# Designing a minibinder against a phytocyanin domain

The target was a phytocyanin (cupredoxin) domain from Asteroideae.

Target sequence: MTPFNFNMLMFMAMLVAPMALATQHVVGDNDGWSNPRYPEFYAEWASLHTFNVGDTLFFNFTKEAHDVAEVPQEAYDQCHTEGAKVIIKSAGAVKLTSCGAHHYISTRKGDCETHQKVALYVQPSSV

Starting binder: VSLEEFVLAALRRRLRRKGRPFEPKRPSEKPRAYREFLVQQAYRFYRAGRYDGFERVALKIVAL

Backbone model:
Amino acid sequence: MTPFNFNMLMFMAMLVAPMALATQHVVGDNDGWSNPRYPEFYAEWASLHTFNVGDTLFFNFTKEAHDVAEVPQEAYDQCHTEGAKVIIKSAGAVKLTSCGAHHYISTRKGDCETHQKVALYVQPSSV
Amino acid sequence: VSLEEFVLAALRRRLRRKGRPFEPKRPSEKPRAYREFLVQQAYRFYRAGRYDGFERVALKIVAL
């Protein structure tokens, strides 16, 4: 085992550990991505988090039961699923690559109307 | 009265009843879009009767 000197360890740590650590947010926590227990469930979940560019959202759901699409605000509010850009069809992570408002829905029949949707605001990285 | 003014007034009334008065800060230099997003989310909670969520989000507006 080769001992590191203190200066080498500090330099290696700075090169390996980026200045801002990305956070993975588990959407809905233990409840995952499903028809929520009450309409405000995902909005309340989102209000407890801070989202930064570079973070990820993990949507946990049973394959084929749900999906995730990102839509404009009007489609989000009206649950207009026609032409929605589905980004994942099985449980997985979605990276937040731009700041601003983001609106996610499940496009499966009845899901968005039961409030299986979440709106969140992504902060610029560190600035 | 703008929606933001409504939200902040509703927050002030609720906190006053709890013995937690506050004075609004100067208008924030934070991006207007974020502020408007928070106002809309606070209002949705308020209309739904989800007052813990309303206060949590409205206090973010105050903190900007």

Nothing here was measured: all structures and outcomes are computational predictions.

## Helix 2 and the target's Tyr121 and Asp77

The first variant combined Y34F, F37Y, Q41M and K60Y. On binder helix 2, Tyr34 lay against the target's Tyr121 and Gln123, Phe37 covered its strand residues Ala101, Ala119, Leu120 and Tyr121, and Gln41 grazed Ala119. On helix 3, Lys60 hydrogen-bonded to the backbone of target Ser47.

This was a much poorer predicted binder than the start, and it could not be placed reliably on the target. A hydroxyl at position 37 may suit that largely nonpolar patch badly, though any of the mutations could have been responsible.

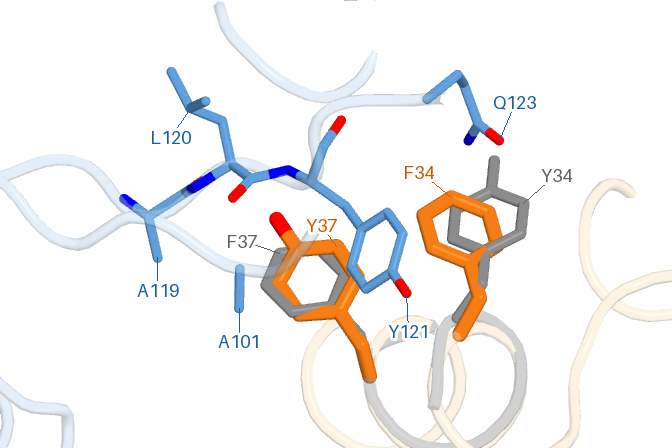
F37Y and Y34F overlaid on the earlier pose near target Ala101, Tyr121 and Gln123, with old side chains gray, new ones orange and target residues blue. These views use one predicted model apiece and draw its polar contacts as dashes; the text follows the consensus of the predictions, so the two can differ.

Next came Q40L, R44Q and R56L, again made from the start. Binder Gln40 had hydrogen-bonded to target Gln73, Arg44 had formed a salt bridge with target Asp77, and Arg56 had rested on target Ser47 and Leu48, hydrogen-bonding to the serine. The result was a far poorer predicted binder. Leu56 kept the packing, but Leu40 only brushed Gln73 and Gln44 had no stable partner. Losing those polar interactions together was the likely cost.

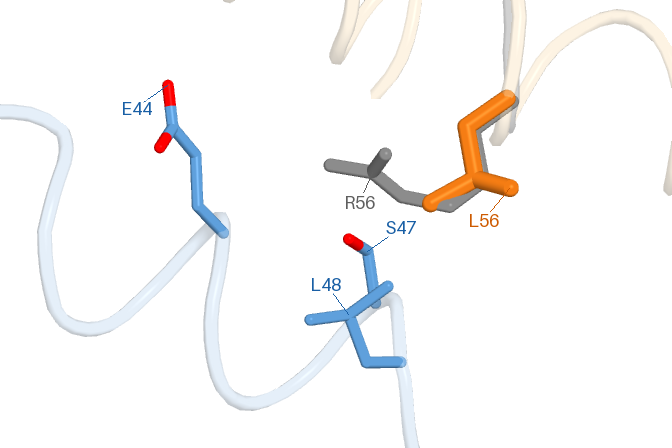
R56L beside target Glu44, Ser47 and Leu48.

The third variant carried P31T, A33P and G53A. Of the original residues, only Ala33 touched the target consistently, at Tyr121. This was a much better predicted binder and became the working design. Thr31 made no lasting contact and Pro33 only skimmed Tyr121, while Ala53 now sat against target Glu44. Alanine favors a helix more than glycine does, so it may have steadied helix 3 as well as adding contact, although its effect was not isolated.

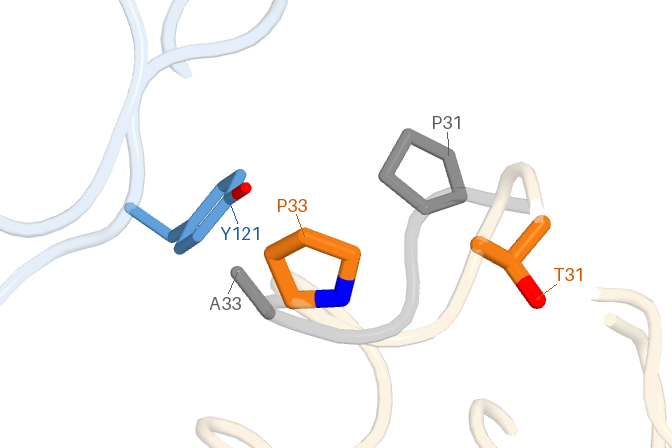
A33P and P31T, shown with target Tyr121.

Y34W, F37I and R44P then replaced the binder's two aromatics on target Tyr121 and its partner for Asp77. They gave a poorer predicted binder than the working design. Trp34 reached target Cys99, Gly100 and Pro124, but Ile37 gave up Ala119 and Leu120, and the Asp77 salt bridge vanished. Contacts around target Glu40 and Glu44 also rearranged. The gains apparently did not cover the losses, and a proline well inside helix 2 may have strained it.

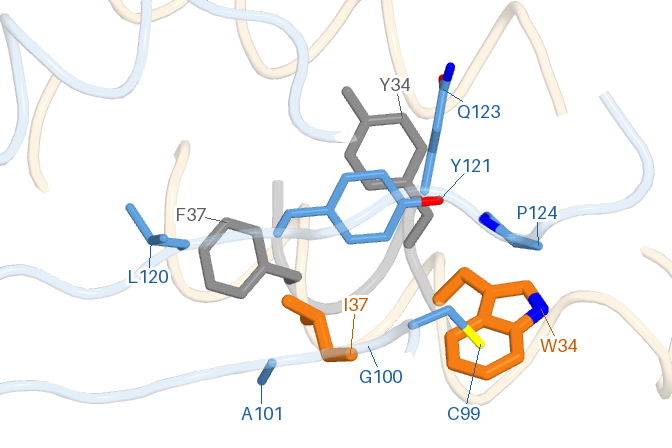
F37I and Y34W among target Cys99, Gly100, Ala101, Tyr121 and Pro124.

## The target helix from Glu40 to Ser47

Q40N, Q41L and A53I were tried together. In the working design, Gln40 no longer had a regular partner, Gln41 grazed target Ala43, and Ala53 met target Glu44. The variant was a much poorer predicted binder. The new residues made much the same contacts, but binder Ala48 left target Glu40, and binder Arg50 stopped packing against target Tyr38 while gaining a salt bridge to Glu40. Perhaps the bulkier, branched Ile53 displaced its neighbors.

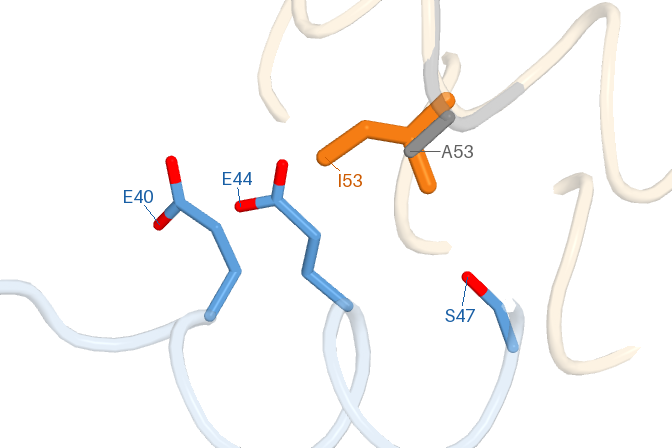
A53I facing target Glu40, Glu44 and Ser47.

Another variant introduced Q40H, R44K and F45T. Binder Gln40 was free, Arg44 paired with target Asp77, and Phe45 spread over target Glu40, Ala43, Glu44 and Ser47. A far poorer predicted binder emerged. Neither His40 nor Thr45 held on to the target, and Lys44 merely brushed its Tyr76. Keeping the positive charge had not preserved the salt bridge, possibly because lysine lacks arginine's reach, and threonine was probably too short to replace the ring.

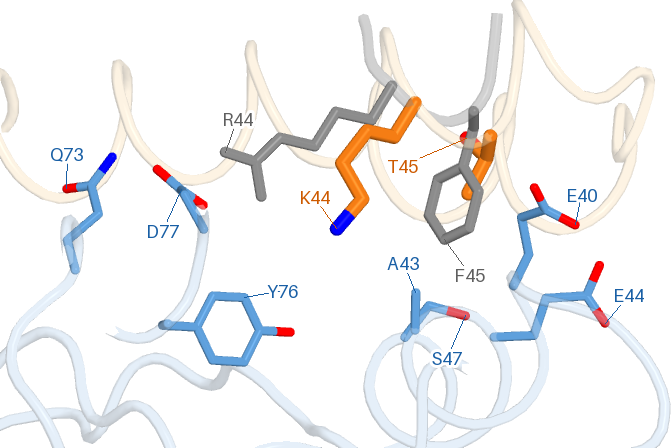
F45T and R44K with target Glu40, Glu44, Tyr76 and Asp77.

The following set was R20M, Y34Q, F45L and V57D. Binder Arg20 sat in a loop without stable target contact, Tyr34 lay on target Tyr121 and Gln123, Phe45 covered the target helix, and Val57 just reached its Ser47. This proved a better predicted binder, and all four mutations entered the working design.

Met20 stayed unengaged, Gln34 kept Tyr121, Leu45 kept only Glu40, and Asp57 settled against Ser47. Binder Arg56 also regained packing on Ser47, and Lys60 added a hydrogen bond to the backbone of target His49. One reading is that a smaller, still hydrophobic residue at 45 let helix 3 seat more closely.

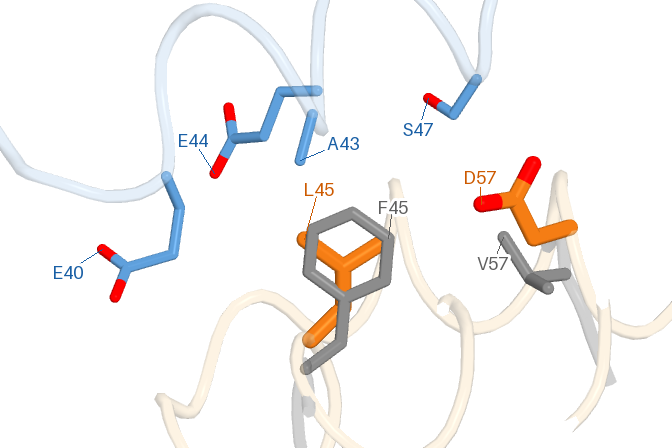
F45L and V57D along target Glu40, Ala43, Glu44 and Ser47.

## Flanking contacts at target Tyr121 and His49

P33D, R44T and K60W came next. Binder Pro33 by now rested on target Tyr121, Arg44 still paired with Asp77, and Lys60 hydrogen-bonded to the target backbone at Ala46, Ser47 and His49. The variant was a poorer predicted binder. Asp33 scarcely met Tyr121, Thr44 lost the salt bridge, and Trp60 lay against target Thr50 instead. A lysine amine suits the exposed carbonyls at the end of a helix, and aromatic packing was probably an inadequate substitute.

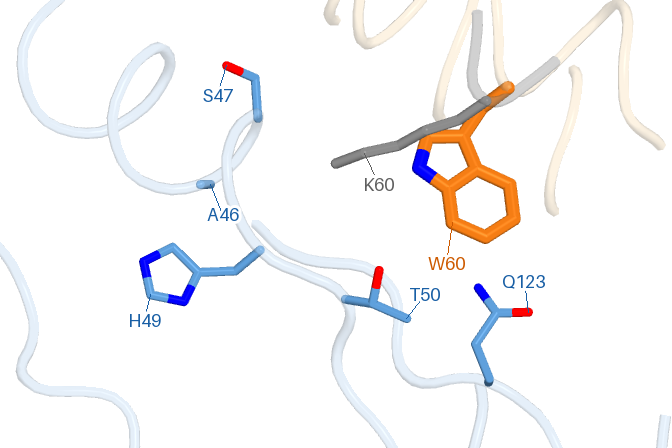
K60W near target Ala46, Ser47, His49 and Thr50.

With P33L, L45A and K60I, the contacts at stake were target Tyr121, Glu40 and that same stretch of backbone, respectively. These mutations made a much poorer predicted binder, which adopted a different pose. Leu33 now grazed Glu40, Ala45 had no steady partner, and Ile60 leaned on target Ala46. Shrinking one contact while removing the lysine's hydrogen bonds may have left too little to fix the orientation.

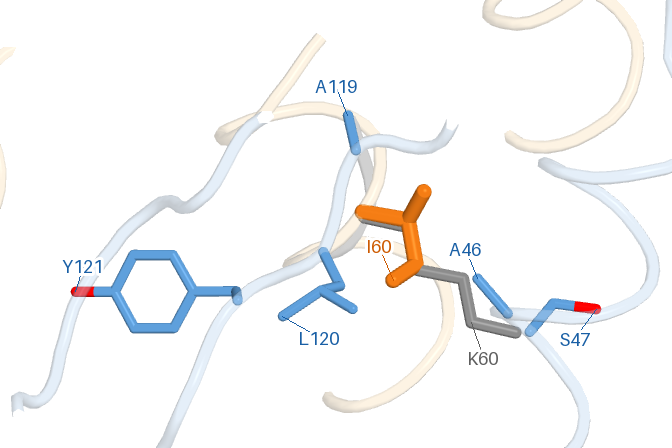
K60I with target Ala46, Ser47 and Tyr121, the old binder superimposed on the new pose.

P33Y, Q34N, A48M and D57M altered binder Pro33 and Gln34, both on target Tyr121, along with Ala48 on target Glu40 and Asp57 on target Ser47. The combination was a far poorer predicted binder. No trustworthy pose emerged, so contacts could not explain the result. Crowding is plausible, since three of the replacements were larger.

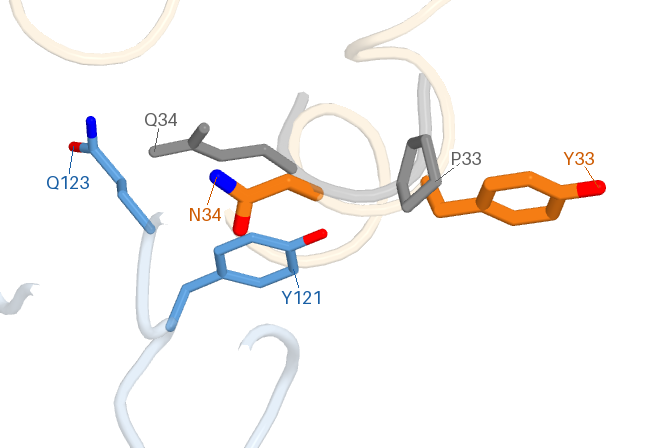
Q34N and P33Y placed on the earlier pose beside target Tyr121 and Gln123.

## Across the face of helices 2 and 3

L45K, A48M and D57E changed binder Leu45 and Ala48, which both touched target Glu40, and Asp57, which touched target Ser47. This too was a much poorer predicted binder, with no dependable placement. Lysine near a glutamate looks attractive, but glutamate also has a nonpolar stem, and leucine may have fitted against it better. Met48, shared with the previous variant, was another suspect.

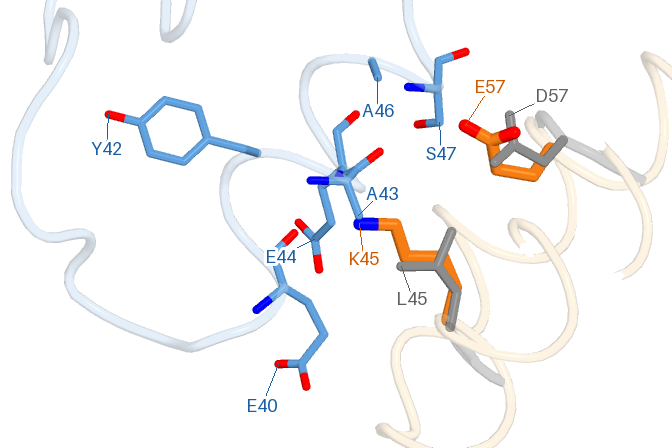
L45K and D57E overlaid on the earlier pose along target Glu40, Glu44 and Ser47.

The next variant held Q34R, R44P, D57S and K60A, at positions that had contacted the target's Tyr121, Asp77, Ser47 and helix-end backbone, respectively. It came out a far poorer predicted binder. Arg34 kept Tyr121 and hydrogen-bonded to target Gln123, but Pro44 and Ala60 disengaged, Ser57 hardly reached Ser47, and binder Pro33 lost its packing on Tyr121. The new bond presumably could not offset the missing polar anchors.

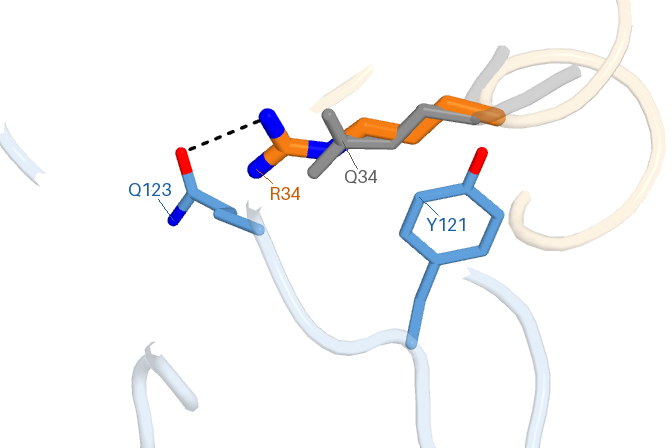
Q34R next to target Tyr121 and Gln123.

A53V, D57N and K60M all fell on helix 3, where Ala53 had met target Glu44, Asp57 had met Ser47, and Lys60 had bonded to the target backbone. Again the outcome was a much poorer predicted binder. Val53 stayed on Glu44, Asn57 only skimmed target Ala43 and Ser47, and Met60 lay against Ser47 without the lysine's hydrogen bonds. Binder Arg56 also lost its bond to Ser47, suggesting that packing alone served this site poorly.

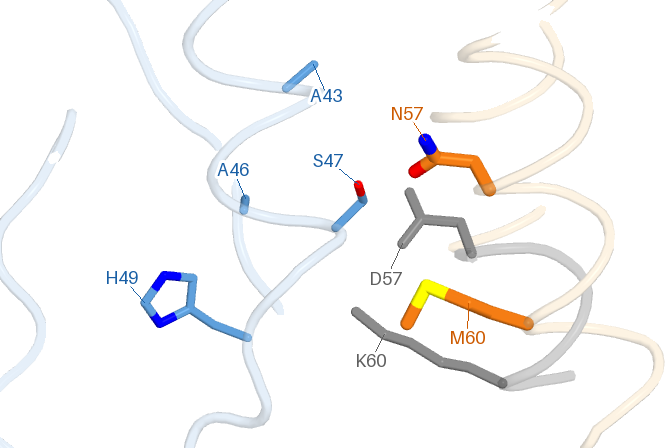
K60M and D57N around target Ala43, Ala46, Ser47 and His49.

## The binder loop and target Glu44

R44E, L45I and R50Y involved the binder's partners for target Asp77 and Glu40, plus the loop between helices 2 and 3. There Arg50 had nestled against target Tyr38, Glu40 and Glu44, hydrogen-bonding to Tyr38 and forming a salt bridge with Glu44. The variant was a far poorer predicted binder and had no convincing pose. Removing two positive charges and adding a negative one probably worked against these acidic sites.

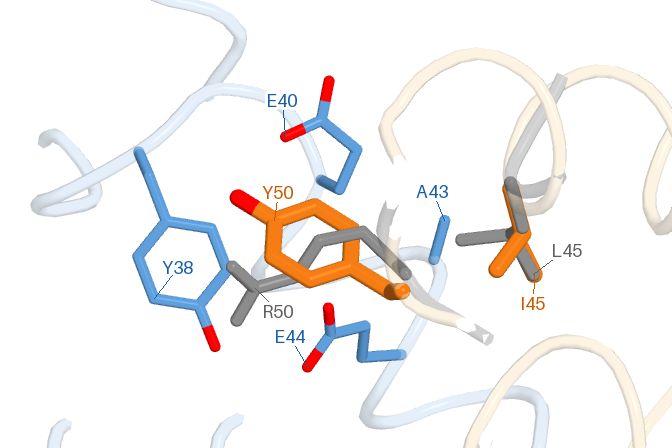
R50Y and L45I superimposed on the earlier pose near target Tyr38, Glu40 and Glu44.

Q34N, F37M, R50Q and K60E spanned the interface: Gln34 and Phe37 had sat on the target strands, Arg50 at target Tyr38 and Glu44, and Lys60 at the target's helix end. They yielded a much poorer predicted binder whose position was uncertain. No contacts could be read, but Gln50 cannot form a salt bridge, and Glu60 would not normally donate hydrogen bonds to backbone carbonyls.

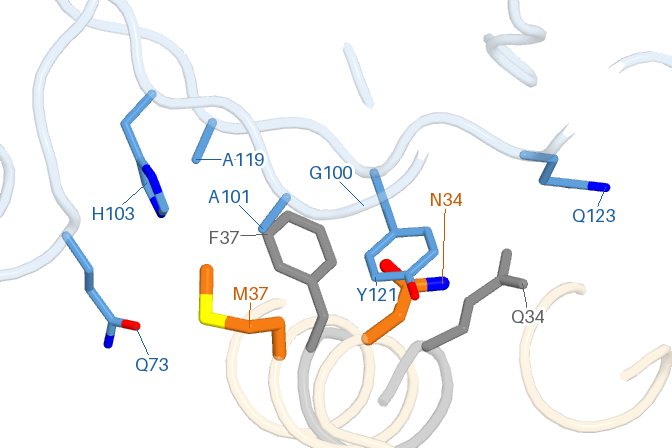
F37M and Q34N set on the earlier pose by target Ala101, Ala119 and Tyr121.

P33A, Q41T, A48L and A53S replaced binder Pro33 on target Tyr121, Gln41 at the edge of target Ala119, Ala48 on Glu40 and Ala53 on Glu44. This was a poorer predicted binder. Ser53 added a hydrogen bond to Glu44, but Ala33 and Leu48 made only glancing contact and Thr41 none that lasted. Binder Arg44 lost its salt bridge and Leu45 its packing on Glu40, perhaps because the larger Leu48 nudged helix 2 away.

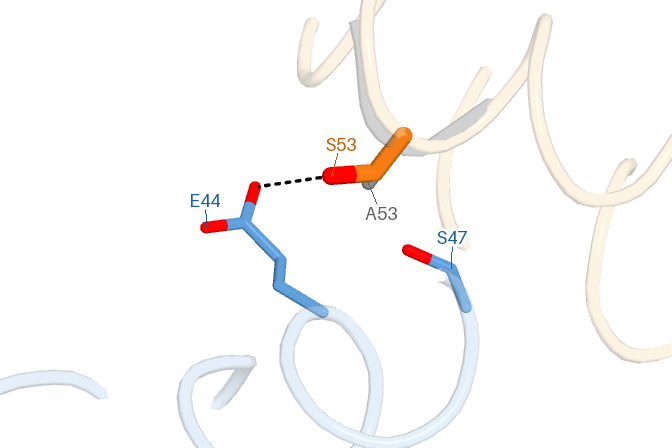
A53S beside target Glu44 and Ser47.

## The whole interface

The best design came from the seventh variant and carried R20M, P31T, A33P, Y34Q, F45L, G53A and V57D. It was a much better predicted binder than the start, with a confidently modelled interface.

Final binder: VSLEEFVLAALRRRLRRKGMPFEPKRPSEKTRPQREFLVQQAYRLYRAGRYDAFERDALKIVAL

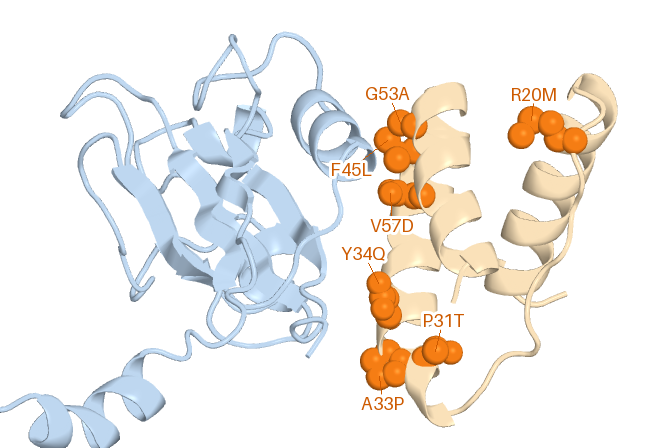
The final complex, with the target pale blue, the binder pale orange and side chains that differ from the start as orange spheres.

Every variant changed several residues, so preferences at single positions remain inferences. The predictions favored phenylalanine at binder position 37 on the target's nonpolar strand patch, with Pro33 and Gln34 beside it on target Tyr121. They also favored long, basic side chains as polar anchors: Arg44 for target Asp77, Arg50 for target Tyr38 and Glu44, Arg56 for target Ser47, and Lys60 for the target backbone at Ala46, Ser47 and His49. Every variant that replaced Phe37 or one of these anchors was a poorer predicted binder.

Against the target helix, the favored binder residues were leucine at 45, alanines at 48 and 53, and aspartate at 57. The predictions argued against enlarging those alanines, making position 45 tiny or polar, putting proline at 44, or trading the anchors' hydrogen bonds and salt bridges for hydrophobic contact.